# Reading a nanobody interface with a DUF4325 protein

The target is a DUF4325 domain-containing protein from Xanthomonadaceae, possibly just one domain of it. The binding site spans a helix bearing L-shaped and other nonpolar side chains alongside glutamines, a short loop, and the strand that follows.

Target: MHSGEEFREDVARALLQQYEHVVFDLSGAAGYSSGFLDEAFGGLVRYYKIEELRQRIEIVAEDDPGAVETAWARIKDADKEARH

Starting nanobody: QVQLVESGGGLVQPGGSLRLSCAASGSISRLGAVGWYRQAPGKQRELVAHITIGGNTDYADSVKGRFTISRDNAKNTVYLQMNSLKPEDTAVYYCNEERPRVRVPGSEVIVSPDSWGQGTQVTVSS

Computed backbone of the complex, before any changes:
Amino acid sequence: MHSGEEFREDVARALLQQYEHVVFDLSGAAGYSSGFLDEAFGGLVRYYKIEELRQRIEIVAEDDPGAVETAWARIKDADKEARH
Amino acid sequence: QVQLVESGGGLVQPGGSLRLSCAASGSISRLGAVGWYRQAPGKQRELVAHITIGGNTDYADSVKGRFTISRDNAKNTVYLQMNSLKPEDTAVYYCNEERPRVRVPGSEVIVSPDSWGQGTQVTVSS
């Protein structure tokens, strides 16, 4: 299971339906495409307000703090587009 | 950014009672499902009691009928009322929130806490 959409629909949404807080660990990967991060994290704004996501998810990457910033940038951009 | 602080421990005689508190502090957040754990010297940390956001409770067999977990969502605080204490209840008690961790893009979920507060010592001795 490797697509951002599959991760969002099969893993991320299921966890957010079960738990108040969820940690997404980006550590150890060779890298994440912007398309993956757009679908996996940006796509969460279809279901959750960005204010709720700020309270309920944590994104970590011990070896790549830039990936964390990029994931949040995808969420912010997706939220901005959704508010049209 | 939620920090959990344990308090209320102390020294009591067998048969005594204590009430432990697990308070969230720092930046605001709703407190999720919370477990109380304990670790006696030389033993592994074990789950003692668990409460969901909705108030559903579960207990280790060794404490059923003696311990009661409860929550006050307005205060972001979880309590453990411990009655009929026994020497084998002597331990450091910790609370922690269930926070599943998943390695992206995988599906393996680890819910075991990876960090702990200082805890609060409970000592039951004659």

Numbering is sequential along each chain, with no antibody scheme. Every structure and outcome here is computed, and none has been measured.

Initially, the binder's CDR3 pairs with the target strand through backbone hydrogen bonds at V23 and D25. Binder R30, R99 and R101 form salt bridges with target E20, E58 and D25, respectively. Each mutant is compared with the working design, the best so far, and edits always refer to the binder.

## 1. E97D/V102T/R103E

With E97D/V102T/R103E, the modelled interface deteriorates. The shorter D97 no longer reaches target H21, and E103 loses the hydrogen bond to target S27. T102 keeps its strand pairing but gives up target V11, placing a hydroxyl in a nonpolar patch. Any of these could contribute.

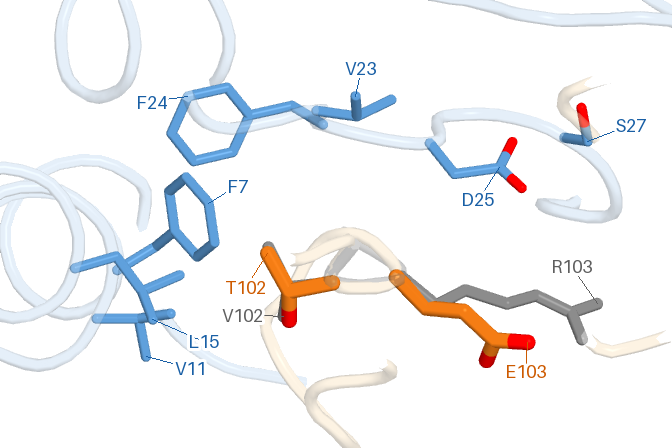
V102T and R103E near target V11, L15, D25 and S27, with old side chains gray, new ones orange and target residues blue. These views use one predicted model apiece and draw its polar contacts as dashes; the discussion ignores those that don't recur across predictions.

## 2. P100A/R103T/S107W

The P100A/R103T/S107W mutant ranks higher and becomes the working design. Unlike proline, alanine has a backbone NH to donate, and A100 adds a backbone hydrogen bond with target H21. W107 spreads over target H2, E6, F7, D10 and V11, where serine only grazed V11. T103 drops the bond to target S27, while CDR2 gains bonds to target Q18. Better pairing and more buried surface are both plausible explanations.

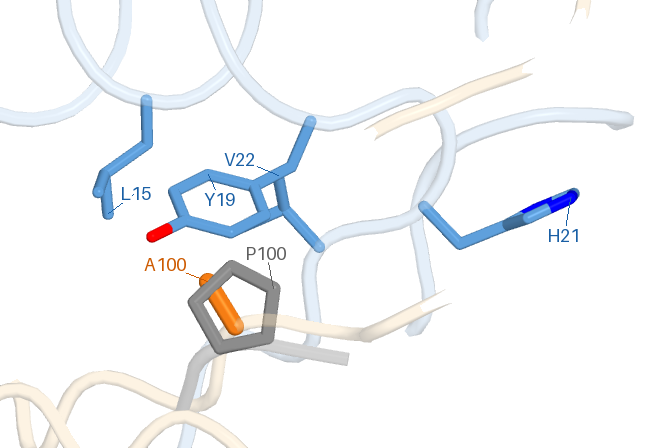
P100A beside target L15, Y19, H21 and V22.

## 3. G54R/G55S/E98G

G54R/G55S/E98G is predicted to be damaging. R54 rests on target Q17, but the backbone bond from G54 to target Q18 is gone. Position 55 remains out of contact, and position 98 still only brushes target Y19. The lost bond may matter, as may extra CDR3 flexibility from glycine.

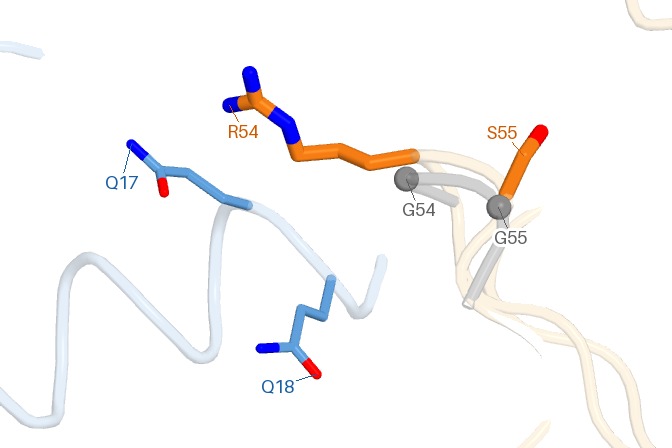
G54R and G55S near target Q17 and Q18.

## 4. R99K

R99K leaves the ranking essentially unchanged and is not kept. Lysine lies against target H21 as arginine does, suggesting that either long side chain serves, although binder T52 and G54 lose their bonds to target Q18.

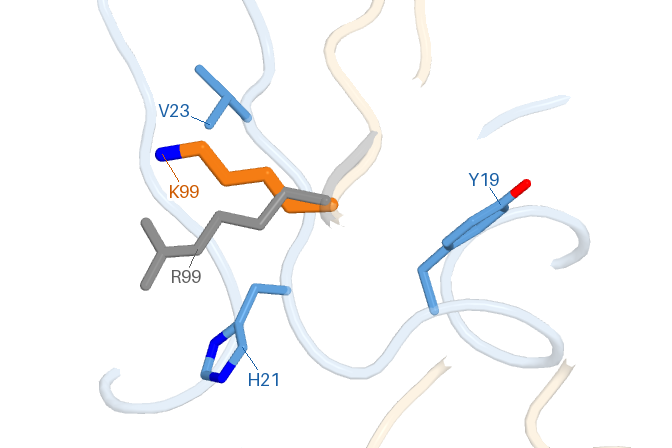
R99K with target Y19, H21 and V23.

## 5. G54R/E98G/P113D

The G54R/E98G/P113D mutant ranks far lower. G98 gains a backbone bond with target E20, but positions 52 and 54 lose their bonds to target Q18, and binder A33 leaves target Y19. Position 113 has no stable contact before or after, so any effect there is probably indirect.

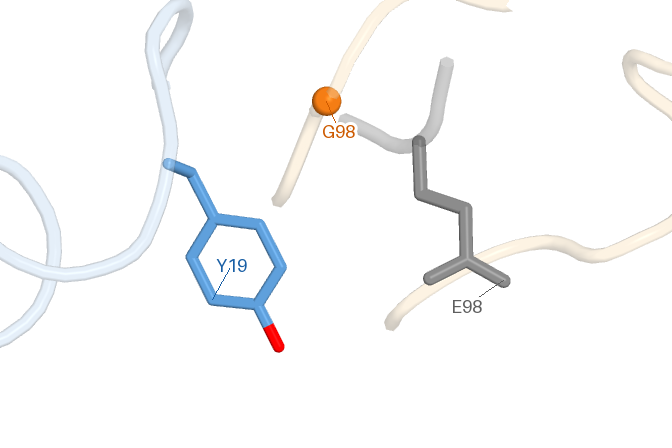
E98G beside target Y19.

## 6. I53R/G54L/V102A

The modelled interface deteriorates under I53R/G54L/V102A. R53 gains a salt bridge with target E20 but also approaches the like-charged target R56. L54 trades the bond to target Q18 for contact with Q17. A102 retains its strand pairing yet no longer reaches target F7 or L15, probably leaving that nonpolar patch underfilled.

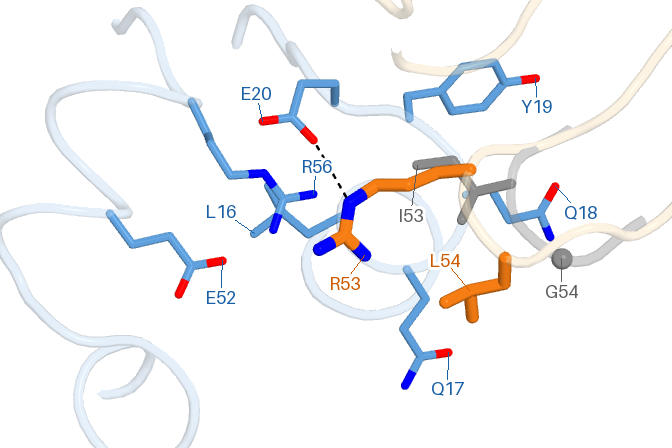
I53R and G54L near target Q17, Q18, E20 and R56.

## 7. I53Y/A100F/P105W

I53Y/A100F/P105W is predicted to be severely damaging. The mutant cannot be placed reliably on the target, so its contacts cannot be read. Aromatic rings may overcrowd places where smaller residues fit: binder I53 against target Q18 to E20, A100 against target Y19, and P105 against target A29.

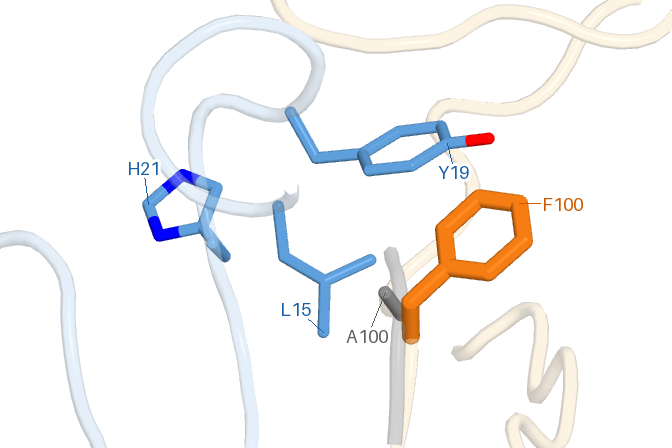
A100F near target L15, Y19 and H21.

## 8. T52N/I53Q/V111I

T52N/I53Q/V111I is predicted to be tolerated, without displacing the working design. CDR2 loses its bonds to target Q18, while Q53 hydrogen-bonds to target E20 and binder E97 regains target H21. I111 touches target Y19 as valine does. The gains may offset the losses.

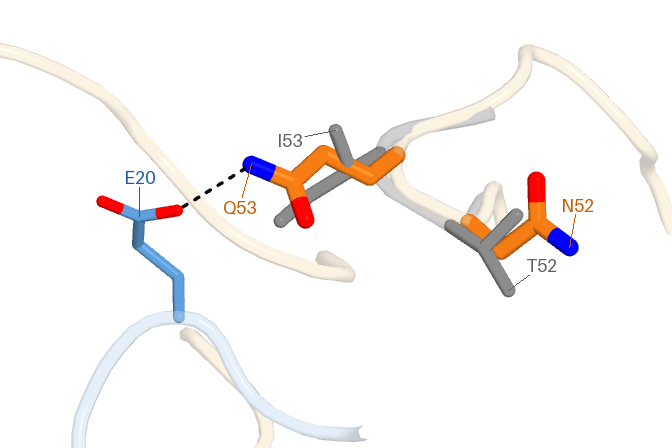
I53Q and T52N near target E20, with the old binder superimposed on the new pose.

## 9. R101K

The ranking holds steady with R101K, and arginine stays. Lysine preserves both the contact with target V23 and the salt bridge with target D25, as expected of another long, positive side chain.

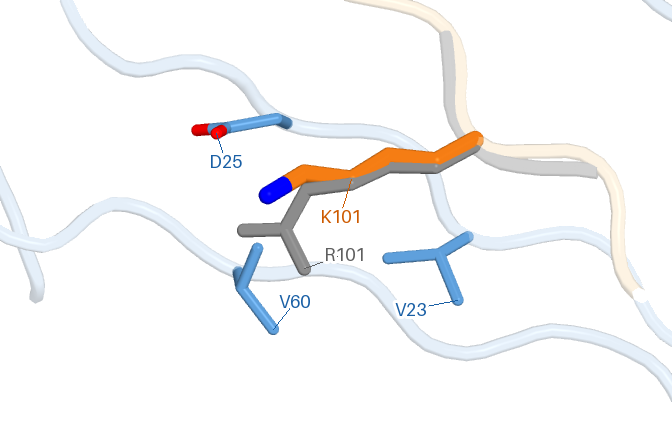
R101K with target V23, D25 and V60.

## 10. G54R/G55S/P105R

With G54R/G55S/P105R the modelled interface improves, giving a new working design. R54 now lies along target Q17 and Q18 while keeping the backbone bond to Q18. S55 stays out of contact. Where proline touched target A29, R105 also reaches target G28 and hydrogen-bonds to its backbone.

Mutant 3 has the same CDR2 edits, so the difference lies in adding P105R, retaining E98, or both.

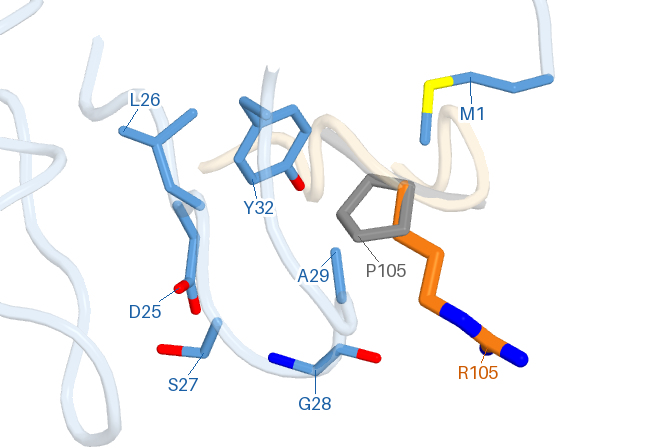
P105R beside target S27, G28, A29 and Y32.

## 11. R30G/T52I/V111T

R30G/T52I/V111T ranks much lower. Glycine removes the salt bridge with target E20. I52, lacking a hydroxyl, loses the hydrogen bond to target Q18 and sits against E20 instead. T111 still touches target Y19, but binder A33 and I53 do not. The hold on this target loop appears to loosen broadly.

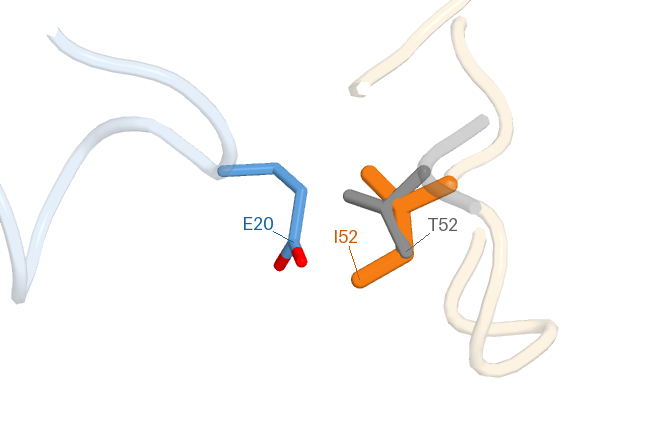
T52I near target E20, with the old binder overlaid on the new pose.

## 12. R101L

R101L is predicted to be tolerated but is not adopted. Leucine keeps the contact with target V23 and forfeits the salt bridge with target D25. Together with R101K, this suggests that the charge here is dispensable.

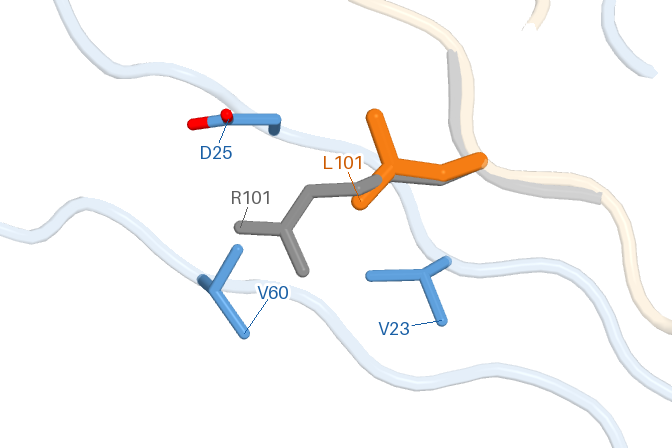
R101L with target V23, D25 and V60.

## 13. H50R/E97R/E98M

The H50R/E97R/E98M mutant ranks lower. Binder H50 both leans on target Y19 and hydrogen-bonds to it, whereas R50 only skims it. Positions 97 and 98 remain marginal contacts, and binder R54 loses its bond to target Q18. Histidine's compact polar ring may suit the tyrosine better, though the edits are not separated.

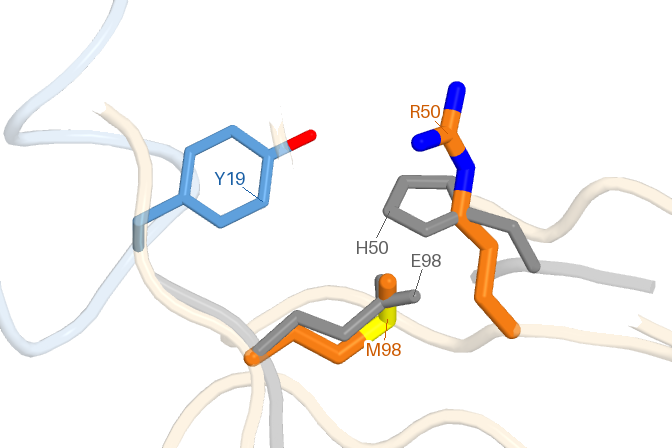
H50R and E98M around target Y19.

## 14. A33Y/T52S/V111T

Under A33Y/T52S/V111T, the modelled interface deteriorates sharply. Y33 extends alanine's contact with target Y19 to Q18, but S52 loses the hydrogen bond to Q18 and binder R54 leaves that residue too. T111 stays on target Y19. The larger ring may be displacing CDR2.

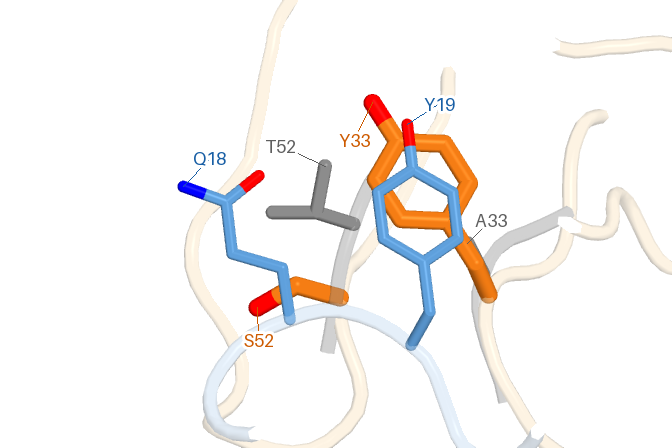
A33Y and T52S beside target Q18 and Y19.

## 15. T52I/I53V/T103Y

T52I/I53V/T103Y is predicted to be strongly damaging. I52 and V53 still touch target Q18, but they and binder R54 all lose their hydrogen bonds to it. Y103 settles against target D25, which threonine only grazed. The Q18 bonds may matter, although mutant 8 shows that their loss need not lower the ranking.

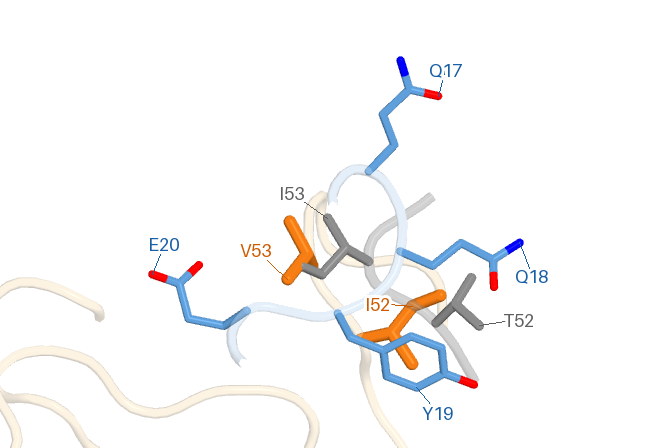
I53V and T52I along target Q17, Q18, Y19 and E20.

## 16. V111P

V111P is predicted to be advantageous and is carried forward. Proline gives up valine's contact with target Y19 and makes no stable replacement. Elsewhere, binder R30 gains a salt bridge with target E52 and A100 reaches target L15, while V102 and V104 lose some contacts. Local contacts do not explain the gain; proline may favor a useful CDR3 shape.

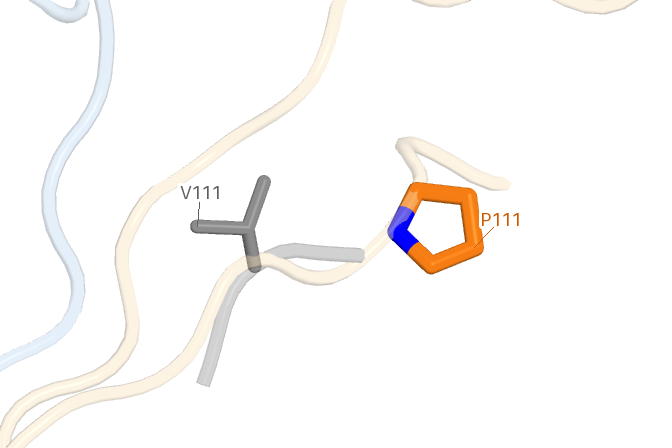
V111P, with the old binder superimposed on the new pose and no target residue near enough to draw.

## 17. G32K/H50K/I53Y

The G32K/H50K/I53Y mutant ranks far lower. K32 reaches target H21 and Q55, where glycine only brushed E20. K50 loses target Y19, Y53 leaves target Q18 to E20 for Q55, and binder R30 loses its salt bridges. The bulkier residues seem to shift the binder off the target loop.

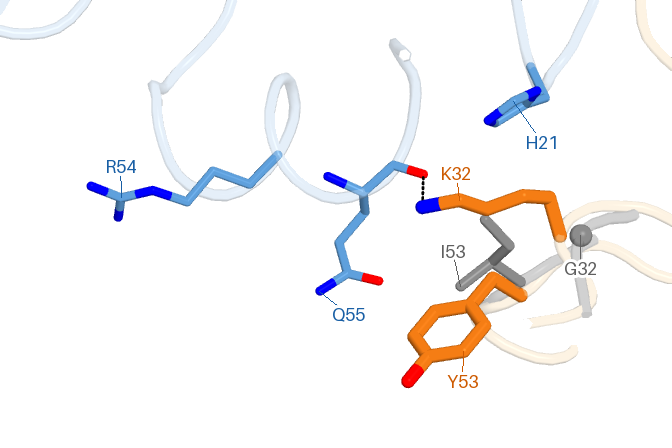
I53Y and G32K near target H21, R54 and Q55, with the old binder overlaid on the new pose.

## What the predictions favor

The best design is mutant 16, which carries G54R/G55S/P100A/R103T/P105R/S107W/V111P. It ranks far above the start, with a confidently modelled interface.

Final nanobody: QVQLVESGGGLVQPGGSLRLSCAASGSISRLGAVGWYRQAPGKQRELVAHITIRSNTDYADSVKGRFTISRDNAKNTVYLQMNSLKPEDTAVYYCNEERARVTVRGWEVIPSPDSWGQGTQVTVSS

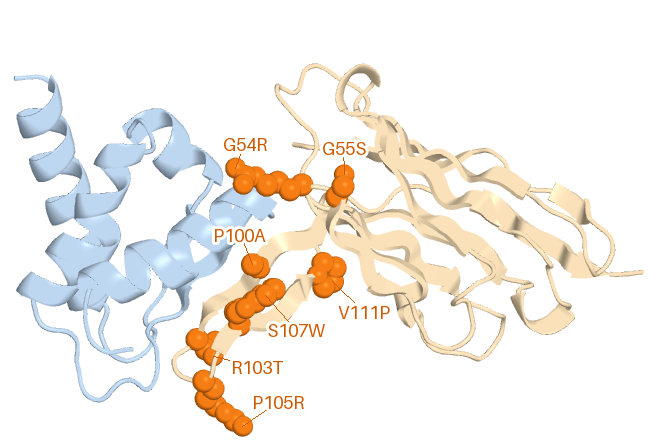
The final complex, with the target pale blue, the binder pale orange and side chains changed from the start as orange spheres.

The predictions favor a CDR3 that pairs with the target strand at H21, V23 and D25. Binder A100 offers a small side chain and a free NH, while V102 supplies nonpolar bulk against target F7, V11 and F24. Binder position 99 accepts arginine or lysine, and 101 accepts leucine as well. Proline at 111 is the only edit shown to improve the ranking alone.

The other anchor is target Q18 to E20. Binder T52, I53 and R54 hydrogen-bond to Q18, and positive R30 meets acidic E20. Target Y19 is surrounded by binder A33, H50, V109 and W107, whose ring ends up against target L15 and Y19.

Changes to avoid, on the evidence of combined edits only, are aromatic bulk at binder 33, 53 or 100, long basic residues at 50, isoleucine at 52, a smaller or polar residue at 102, and removal of R30 or E98.